# Shaping a minibinder against a Mycobacteriales toxin

Let's begin with a histidine. It sits on a helix of our target, a toxin from Mycobacteriales, offering a ring to pack against and a partner for hydrogen bonds. Beside it lies a patch of aliphatic side chains, bordered by loops and an aspartate.

Here is the target: MGIKWTQSADKHEVDRADALNAIHNAYYVEDEFDDSRVPGQVKPTLYIGPPLRPGGPLLEVMVNIIPPSDVVIFHVMEAQERNLERMDD

And here is our starting minibinder, 89 residues long: SRKRRVYEELARIIKEFFAGVESEDDRNFMIIIAREFARLLLKEAERSDFEERYERLVEEYAPGGDEVSRLLKEAFDIIYEEIKREFQN

Structure prediction before any mutation:
């Protein structure tokens, strides 16, 4: 039970504290996020939010929330333009 | 929109509710779960069976009798009452 970080979440070397801050202070959240580049299974939640450092680039964080016991963070990186464009929809 | 405004207020309430949890891991987990609960419950906010939907979500997200589940249920009740106040007459 708790927060789990996959190896893929560490791929882009974003501090975990920054990823958590982006989740907690997200400007944009999309449940059942459908990205054809993600392997087919439970659709994740996408968060777009700030890092800890004021003025730092926005981060995108993808999470599988598996009630009641697990939050699995599997993707963390500087937000890509294609996902930033979702904020304007 | 009214749902977005209410969600933003709920996110603030959730963060403050769990601010006193000493375990950083437990605090982060519970905030993520409670924010997800709030987003999902807001989708049901205008339904005639809103209370039934709430009860099902509580069972899904906090089924246990442990301290984490107890604290989550307290937060869920606050979330439920706020949404009810805003969307149910």
């Amino acid at each position: 039970m708790g927060i789990k970080w996959t190896q893929s979440a560490d791929k882009h070397e974003v501090d975990r504290a920054d990823a958590l801050n982006a989740i907690h202070n997200a400007y944009y959240v999309e449940d059942e996020f459908d990205d054809s580049r993600v392997p087919g299974q439970v659709k994740p939640t996408l968060y777009i939010g700030p890092p800890l450092r004021p003025g730092g680039p926005l981060l995108e964080v993808m999470v599988n929330i598996i009630p009641p016991s697990d939050v699995v963070i599997f993707h963390v990186m500087e937000a890509q333009e294609r996902n930033l464009e979702r904020m304007d929809d | 929109s009214r749902k977005r405004r209410v969600y933003e207020e709920l996110a603030r309430i959730i963060k403050e509710f769990f601010a006193g949890v000493e375990s950083e891991d437990d605090r982060n987990f519970m905030i993520i779960i409670a924010r997800e609960f709030a987003r999902l419950l807001l989708k049901e906010a205008e339904r005639s069976d809103f209370e039934e939907r709430y009860e099902r979500l509580v069972e899904e997200y906090a089924p246990g009798g442990d301290e984490v589940s107890r604290l989550l249920k307290e937060a869920f009740d606050i979330i439920y009452e706020e949404i009810k106040r805003e969307f149910q007459n």

That histidine is target H24, and the binder meets it and its neighbours mainly through helix 2. Every structure and outcome we discuss is computed rather than measured. Each step mutates the best binder so far, which we call the parent sequence.

## Step 1: R39K/P63Y

Binder R39, on helix 2, lies against target V29 and forms a salt bridge with target D31. Loop residue P63 touches target P68. The prediction flags R39K/P63Y for a large affinity loss, so we keep the parent sequence.

The lysine touches target D31 without the salt bridge and misses target V29, while the tyrosine still meets target P68. Either mutation could be responsible.

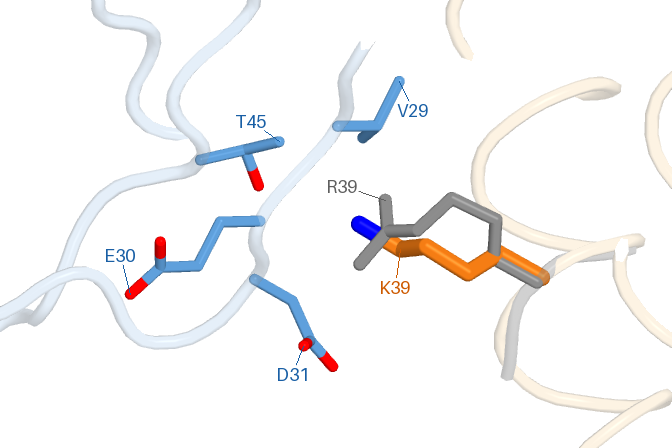
R39K near target V29, E30, D31 and T45, with the old side chain gray, the new one orange and target residues blue. Only one of the repeated predictions is pictured each time, with dashes for its possible hydrogen bonds; the description keeps to bonds found in a majority of the models.

## Step 2: N28E/F29Y/P63G

On helix 2, N28 touches target L20 and hydrogen-bonds to target H24. F29 nestles between target M1–I3 and S69–V71, and P63 meets target P68. Predicted affinity following these mutations turns out much lower, and we drop them.

The glutamate keeps the histidine bond but leaves target L20, the tyrosine bonds to the backbone of target P68 and S69, and the glycine has no lasting contact. Lost packing and a looser loop may both contribute.

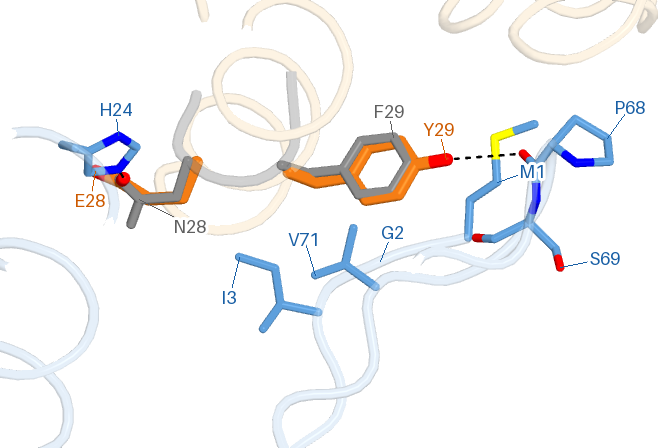
F29Y and N28E among target M1–I3, H24, P68, S69 and V71.

## Step 3: Y7F/D25L

Y7, on helix 1, only grazes target V29, as D25, on helix 2, does target I3. Per the calculation, Y7F/D25L appears to compromise binding, so neither stays.

The phenylalanine makes no stable contact, and the leucine still just brushes target I3. These small contact changes don't explain the loss.

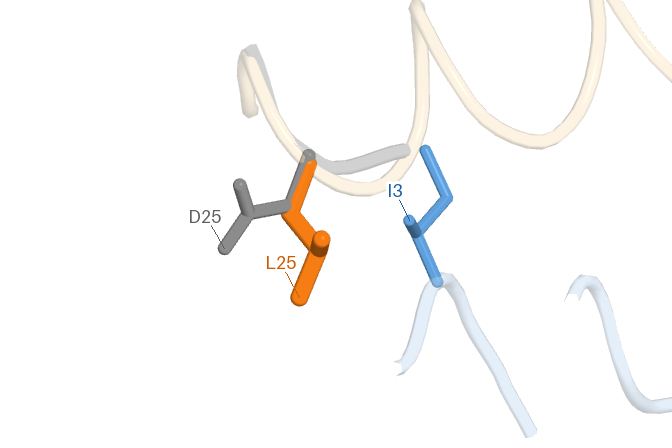
D25L beside target I3.

## Step 4: K15I/R39P

K15, on helix 1, skims target N25, while R39 engages target V29 and D31. With K15I/R39P, modelled binding weakens, and the parent sequence stands.

The binder adopts a different pose, with the isoleucine against target P54 and the proline out of steady contact. Proline lacks the backbone hydrogen that a helix uses, so it may distort helix 2.

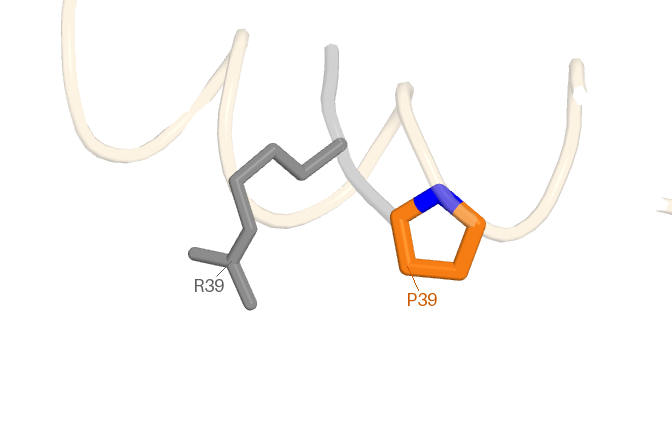
R39P, with the old binder laid onto the new pose and no target residue near enough to draw.

## Step 5: N28L/L40Y/K43N

Along helix 2, N28 meets target L20 and H24, L40 grazes target D31, and K43 forms a salt bridge with that aspartate. The prediction flags a possible affinity loss, so we leave this set behind.

The new leucine covers target I3, L20 and H24, the tyrosine brushes target E32, and position 43 loses its bridge. Meanwhile F29 loses target I3, and I31 and I32 lose target H24, which may outweigh the added packing.

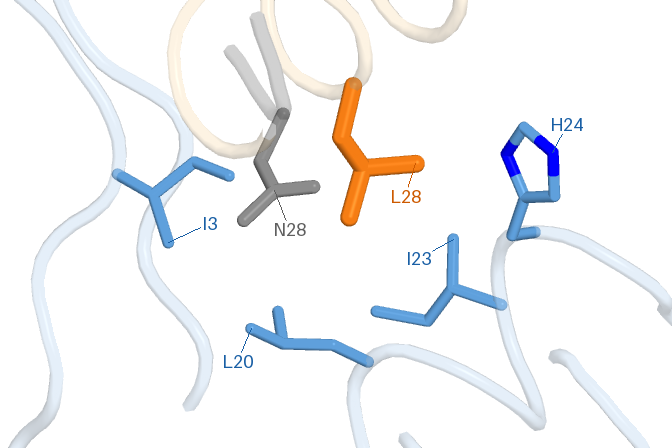
N28L against target I3, L20, I23 and H24.

## Step 6: F29Y/E36S/R39I

F29 fills the pocket by the target's N-terminus, E36 rests on target I65, and R39 pairs with target D31. Computed affinity turns out about unchanged, and we keep the parent sequence.

The tyrosine bonds to the backbone of target P68 and S69, the serine still touches target I65, and the isoleucine lies against target V29 and D31. The salt bridge at 39 seems dispensable in this combination.

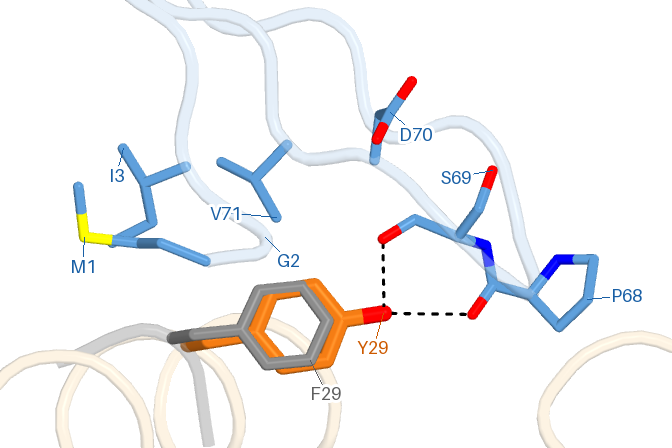
F29Y between target M1–I3 and P68–V71.

## Step 7: I32S/I33Y/R35K

In the middle of helix 2, I32 contacts target I23, H24 and V71, I33 also touches target V71, and R35 bonds to the backbone of target H24. Per the prediction, this trio appears to compromise binding severely, and we discard it.

No reliable pose emerges, so we cannot read new contacts. Putting a small polar serine against a hydrophobic patch is one plausible cause.

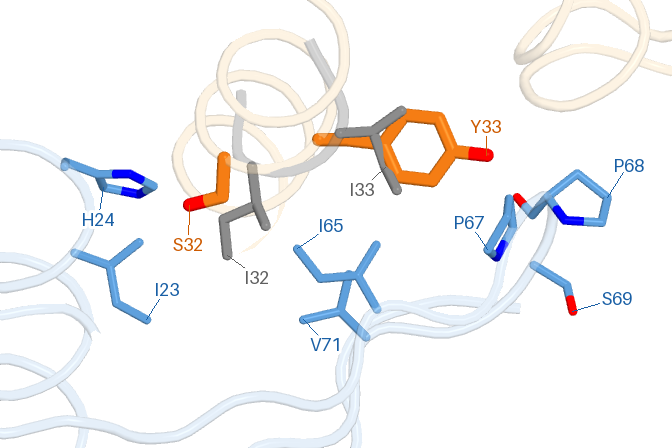
I32S and I33Y laid onto the earlier design's pose, near target I23, H24, I65 and V71.

## Step 8: I31V/I33R/E60H

I31 leans on target H24, I33 on target V71, and E60, from helix 3, on target P67. With these mutations, predicted binding weakens sharply, so the parent sequence stays.

Again the binder's placement is uncertain. A charged arginine may fit poorly against the target's valine, though we cannot separate its effect from the others.

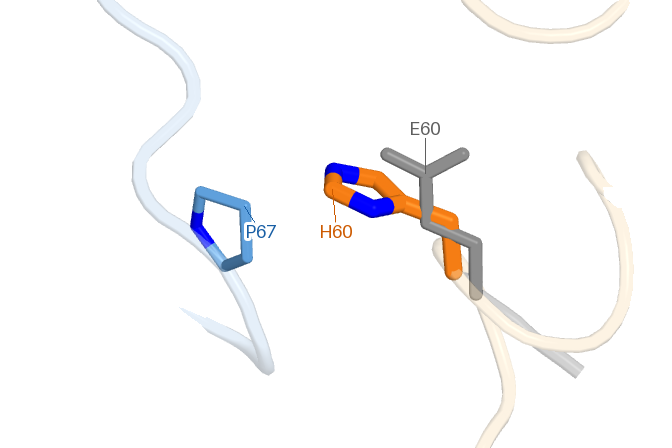
E60H beside target P67.

## Step 9: I32M/Y61F

I32 sits on target I23, H24 and V71, and Y61, on helix 3, touches target P67. This pair is flagged for a large predicted affinity loss and goes no further.

The methionine trades target H24 for target V63, and the phenylalanine keeps target P67. Elsewhere, R39 loses target V29 and E60 loses target P67. Perhaps the longer, unbranched methionine changes how the helix sits.

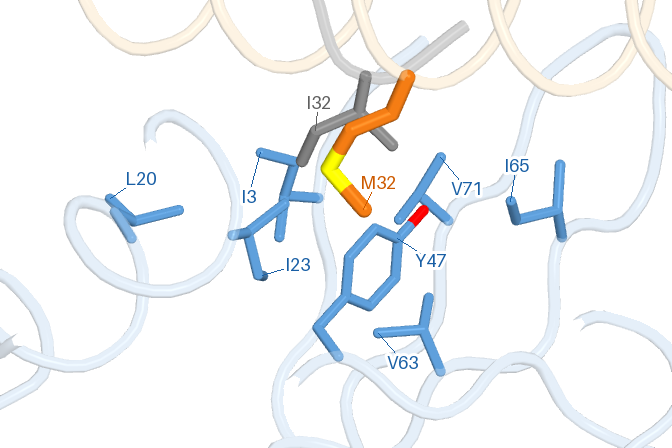
I32M among target I3, L20, I23, Y47, V63, I65 and V71.

## Step 10: F29H/R39G/E60M

F29 occupies its pocket, R39 reaches target V29 and D31, and E60 touches target P67. Expected affinity following this set turns out much the same, so the parent sequence remains.

The histidine keeps most pocket contacts and bonds to the backbone of target S69. The glycine hardly reaches target D31, and the methionine holds target P67. Another flat ring can apparently serve at 29, although gains elsewhere, such as Y7 against target V29, may mask a cost.

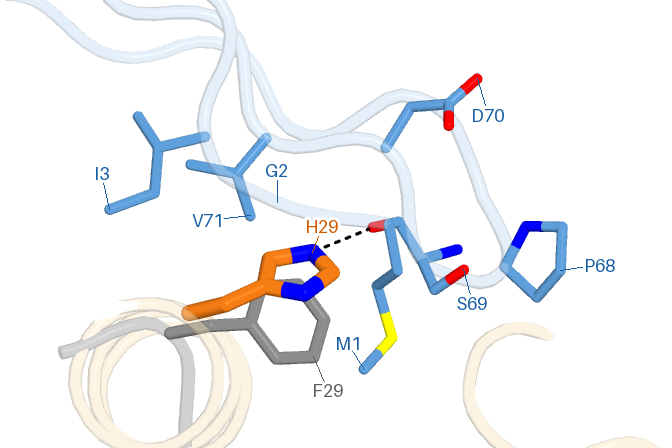
F29H between target M1–I3 and P68–V71.

## Step 11: N28V/K43Q/D66N

N28 contacts target L20 and H24, K43 pairs with target D31, and loop residue D66 grazes target M1. Per the calculation, N28V/K43Q/D66N appears to boost binding greatly, and it becomes our parent sequence.

The valine lies against target I3, L20 and I23, the glutamine gives up the salt bridge, and the asparagine stays marginal. Elsewhere, Y7 bonds to target D31, E24 meets target L20, and K15 reaches target H24 as I31, I32 and R35 release it. Compact hydrophobic packing may help, but no mutation earns the credit alone.

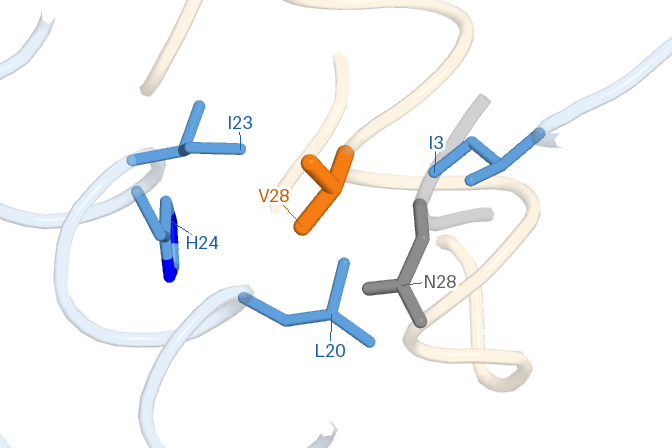
N28V near target I3, L20, I23 and H24.

## Step 12: K15T/F29M/I32M

K15 now touches target H24 and bonds to target N25, F29 holds its pocket, and I32 covers target I23, I65 and V71. With these mutations, modelled binding weakens greatly, and we keep none.

The threonine only brushes target H24, methionine 29 misses target S69 and D70, and methionine 32 extends to target I3, Y47 and V63. As in step 9, that extra reach may come at the expense of fit.

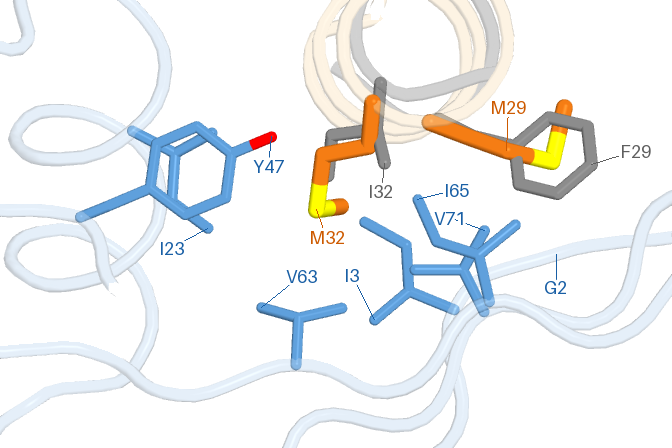
F29M and I32M among target G2, I3, I23, Y47, V63, I65 and V71.

## Step 13: F29R/R39K

F29 spans its pocket, and R39 now forms salt bridges with target D31 and E32. The prediction flags F29R/R39K for a steep affinity loss, so we set it aside.

The new arginine bonds to the backbone of target S69 but loses target M1 and D70. The lysine keeps only the bridge to target E32. A flexible, charged chain probably replaces the ring poorly, though the lysine may share the blame.

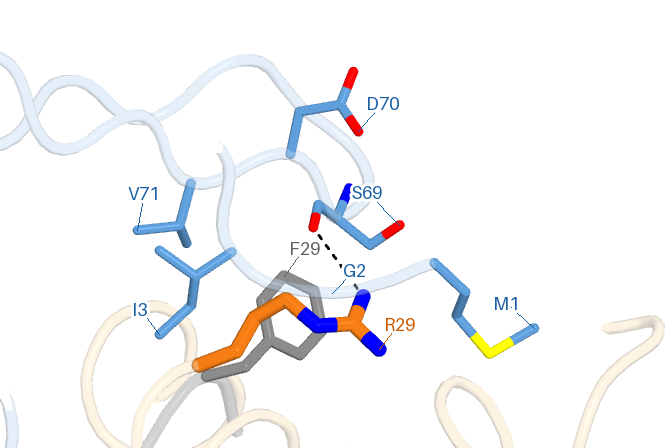
F29R between target M1–I3 and S69–V71.

## Step 14: D25E/Y61F/N66D

D25 skims target I3 and L20, Y61 rests on target P67, and N66 grazes target M1. Predicted affinity following D25E/Y61F/N66D turns out higher, giving us a new parent sequence.

The longer glutamate now settles against target I3, which may explain the gain. The phenylalanine keeps target P67, and the restored aspartate stays peripheral. Since Y61F is accommodated here, suspicion for step 9 falls more on I32M.

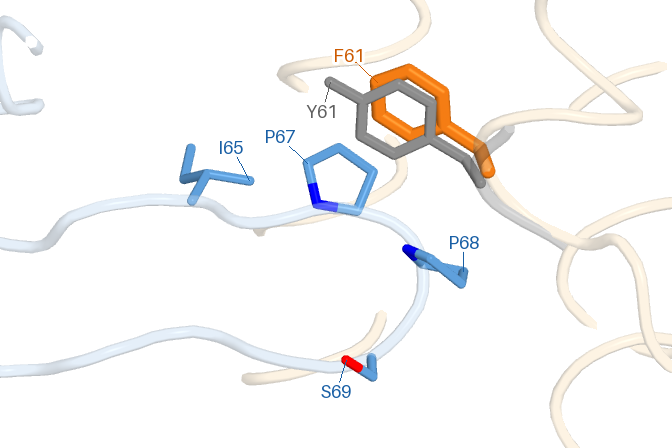
Y61F near target I65, P67, P68 and S69.

## Step 15: K15L/E24N/F29D

K15 hydrogen-bonds to target N25 and the backbone of target H24, E24 on helix 2 touches target L20, and F29 fills its pocket. Per the prediction, this set appears to compromise binding badly, and we drop it.

The leucine touches target H24 without either bond, the asparagine disengages, and the aspartate retains only target I3. Leaving the pocket largely empty is a likely contributor.

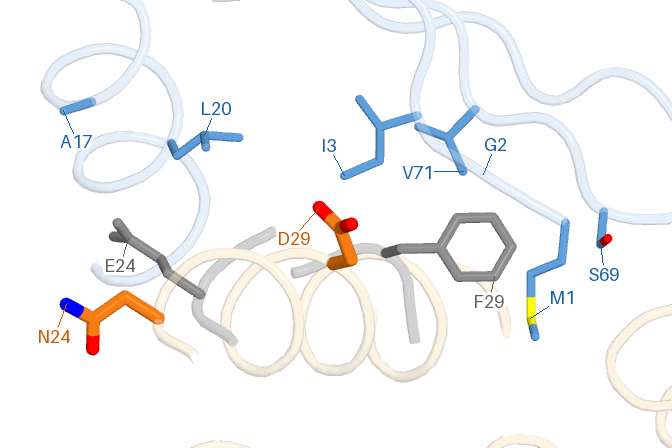
F29D and E24N near target M1–I3, A17, L20, S69 and V71.

## Step 16: V28D/F29Y

V28 lies against target I3, L20, I23 and H24, next to F29 in its pocket. With V28D/F29Y, computed binding weakens sharply, so the parent sequence stands.

The aspartate leaves the aliphatic patch and hydrogen-bonds to target H24, which K15 releases. The tyrosine bonds to the backbone of target S69 but loses target D70. Tyrosine is tolerated in step 6, so any cost it carries seems to depend on its neighbours.

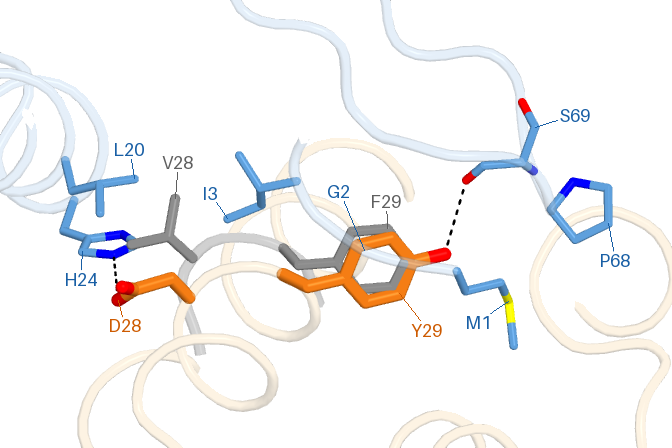
F29Y and V28D near target M1–I3, L20, H24, P68 and S69.

## Step 17: V28D/E36H

V28 again starts on target I3, L20, I23 and H24. E36 touches target I65, with its negative charge close to that of target D31. The prediction flags V28D/E36H for a possible affinity gain, and we carry both forward.

The aspartate bonds to target H24, which I31 and R35 also regain. The new histidine keeps target I65 and hydrogen-bonds to target D31, plausibly replacing repulsion with attraction. Step 16 shares V28D, so the difference points to gaining H36, keeping F29, or both.

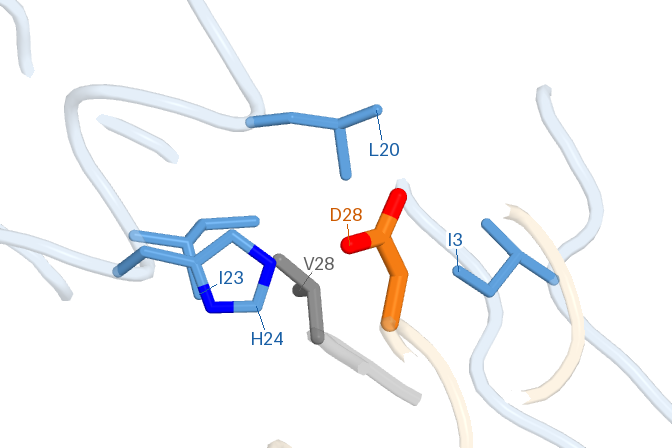
V28D near target I3, L20, I23 and H24.

## What this target wants

Our best design comes from step 17 and is predicted to bind far better than the start, with a confidently modelled interface. Its net mutations are D25E/N28D/E36H/K43Q/Y61F.

Here is its sequence: SRKRRVYEELARIIKEFFAGVESEEDRDFMIIIARHFARLLLQEAERSDFEERYERLVEEFAPGGDEVSRLLKEAFDIIYEEIKREFQN

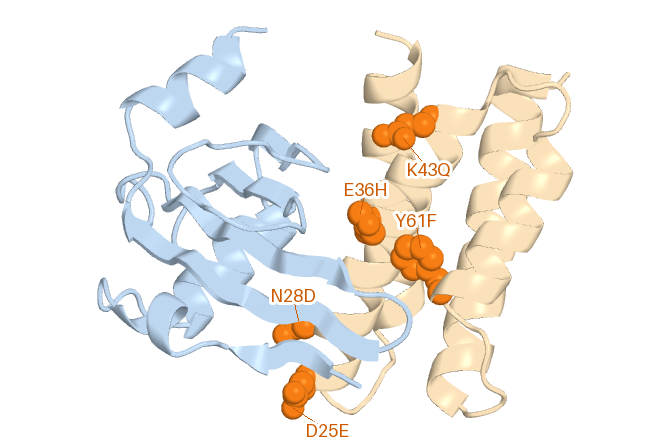
The whole final complex, with the target pale blue, the binder pale orange and side chains that differ from the start as orange spheres.

The predictions favor an interface carried by binder helix 2. Position 29 suits a flat ring between target M1–I3 and S69–V71, most consistently phenylalanine. Isoleucines at 31, 32 and 33 together cover target I23, H24 and V71. Position 28 takes a compact side chain, either valine on the aliphatic patch or, alongside F29 and H36, aspartate bonded to target H24.

Near target D31, the predictions favor a hydrogen-bonding partner at 36 over another acid, while the salt bridges from 39 and 43 each appear replaceable. At the edge, binder E60, F61 and P63 cover target P67 and P68.

They argue against methionine or serine at 32, bulky replacements at 33, side chains without a ring at 29, and proline or lysine at 39. Each of those comes bundled with other mutations, so take these cautions as inferences.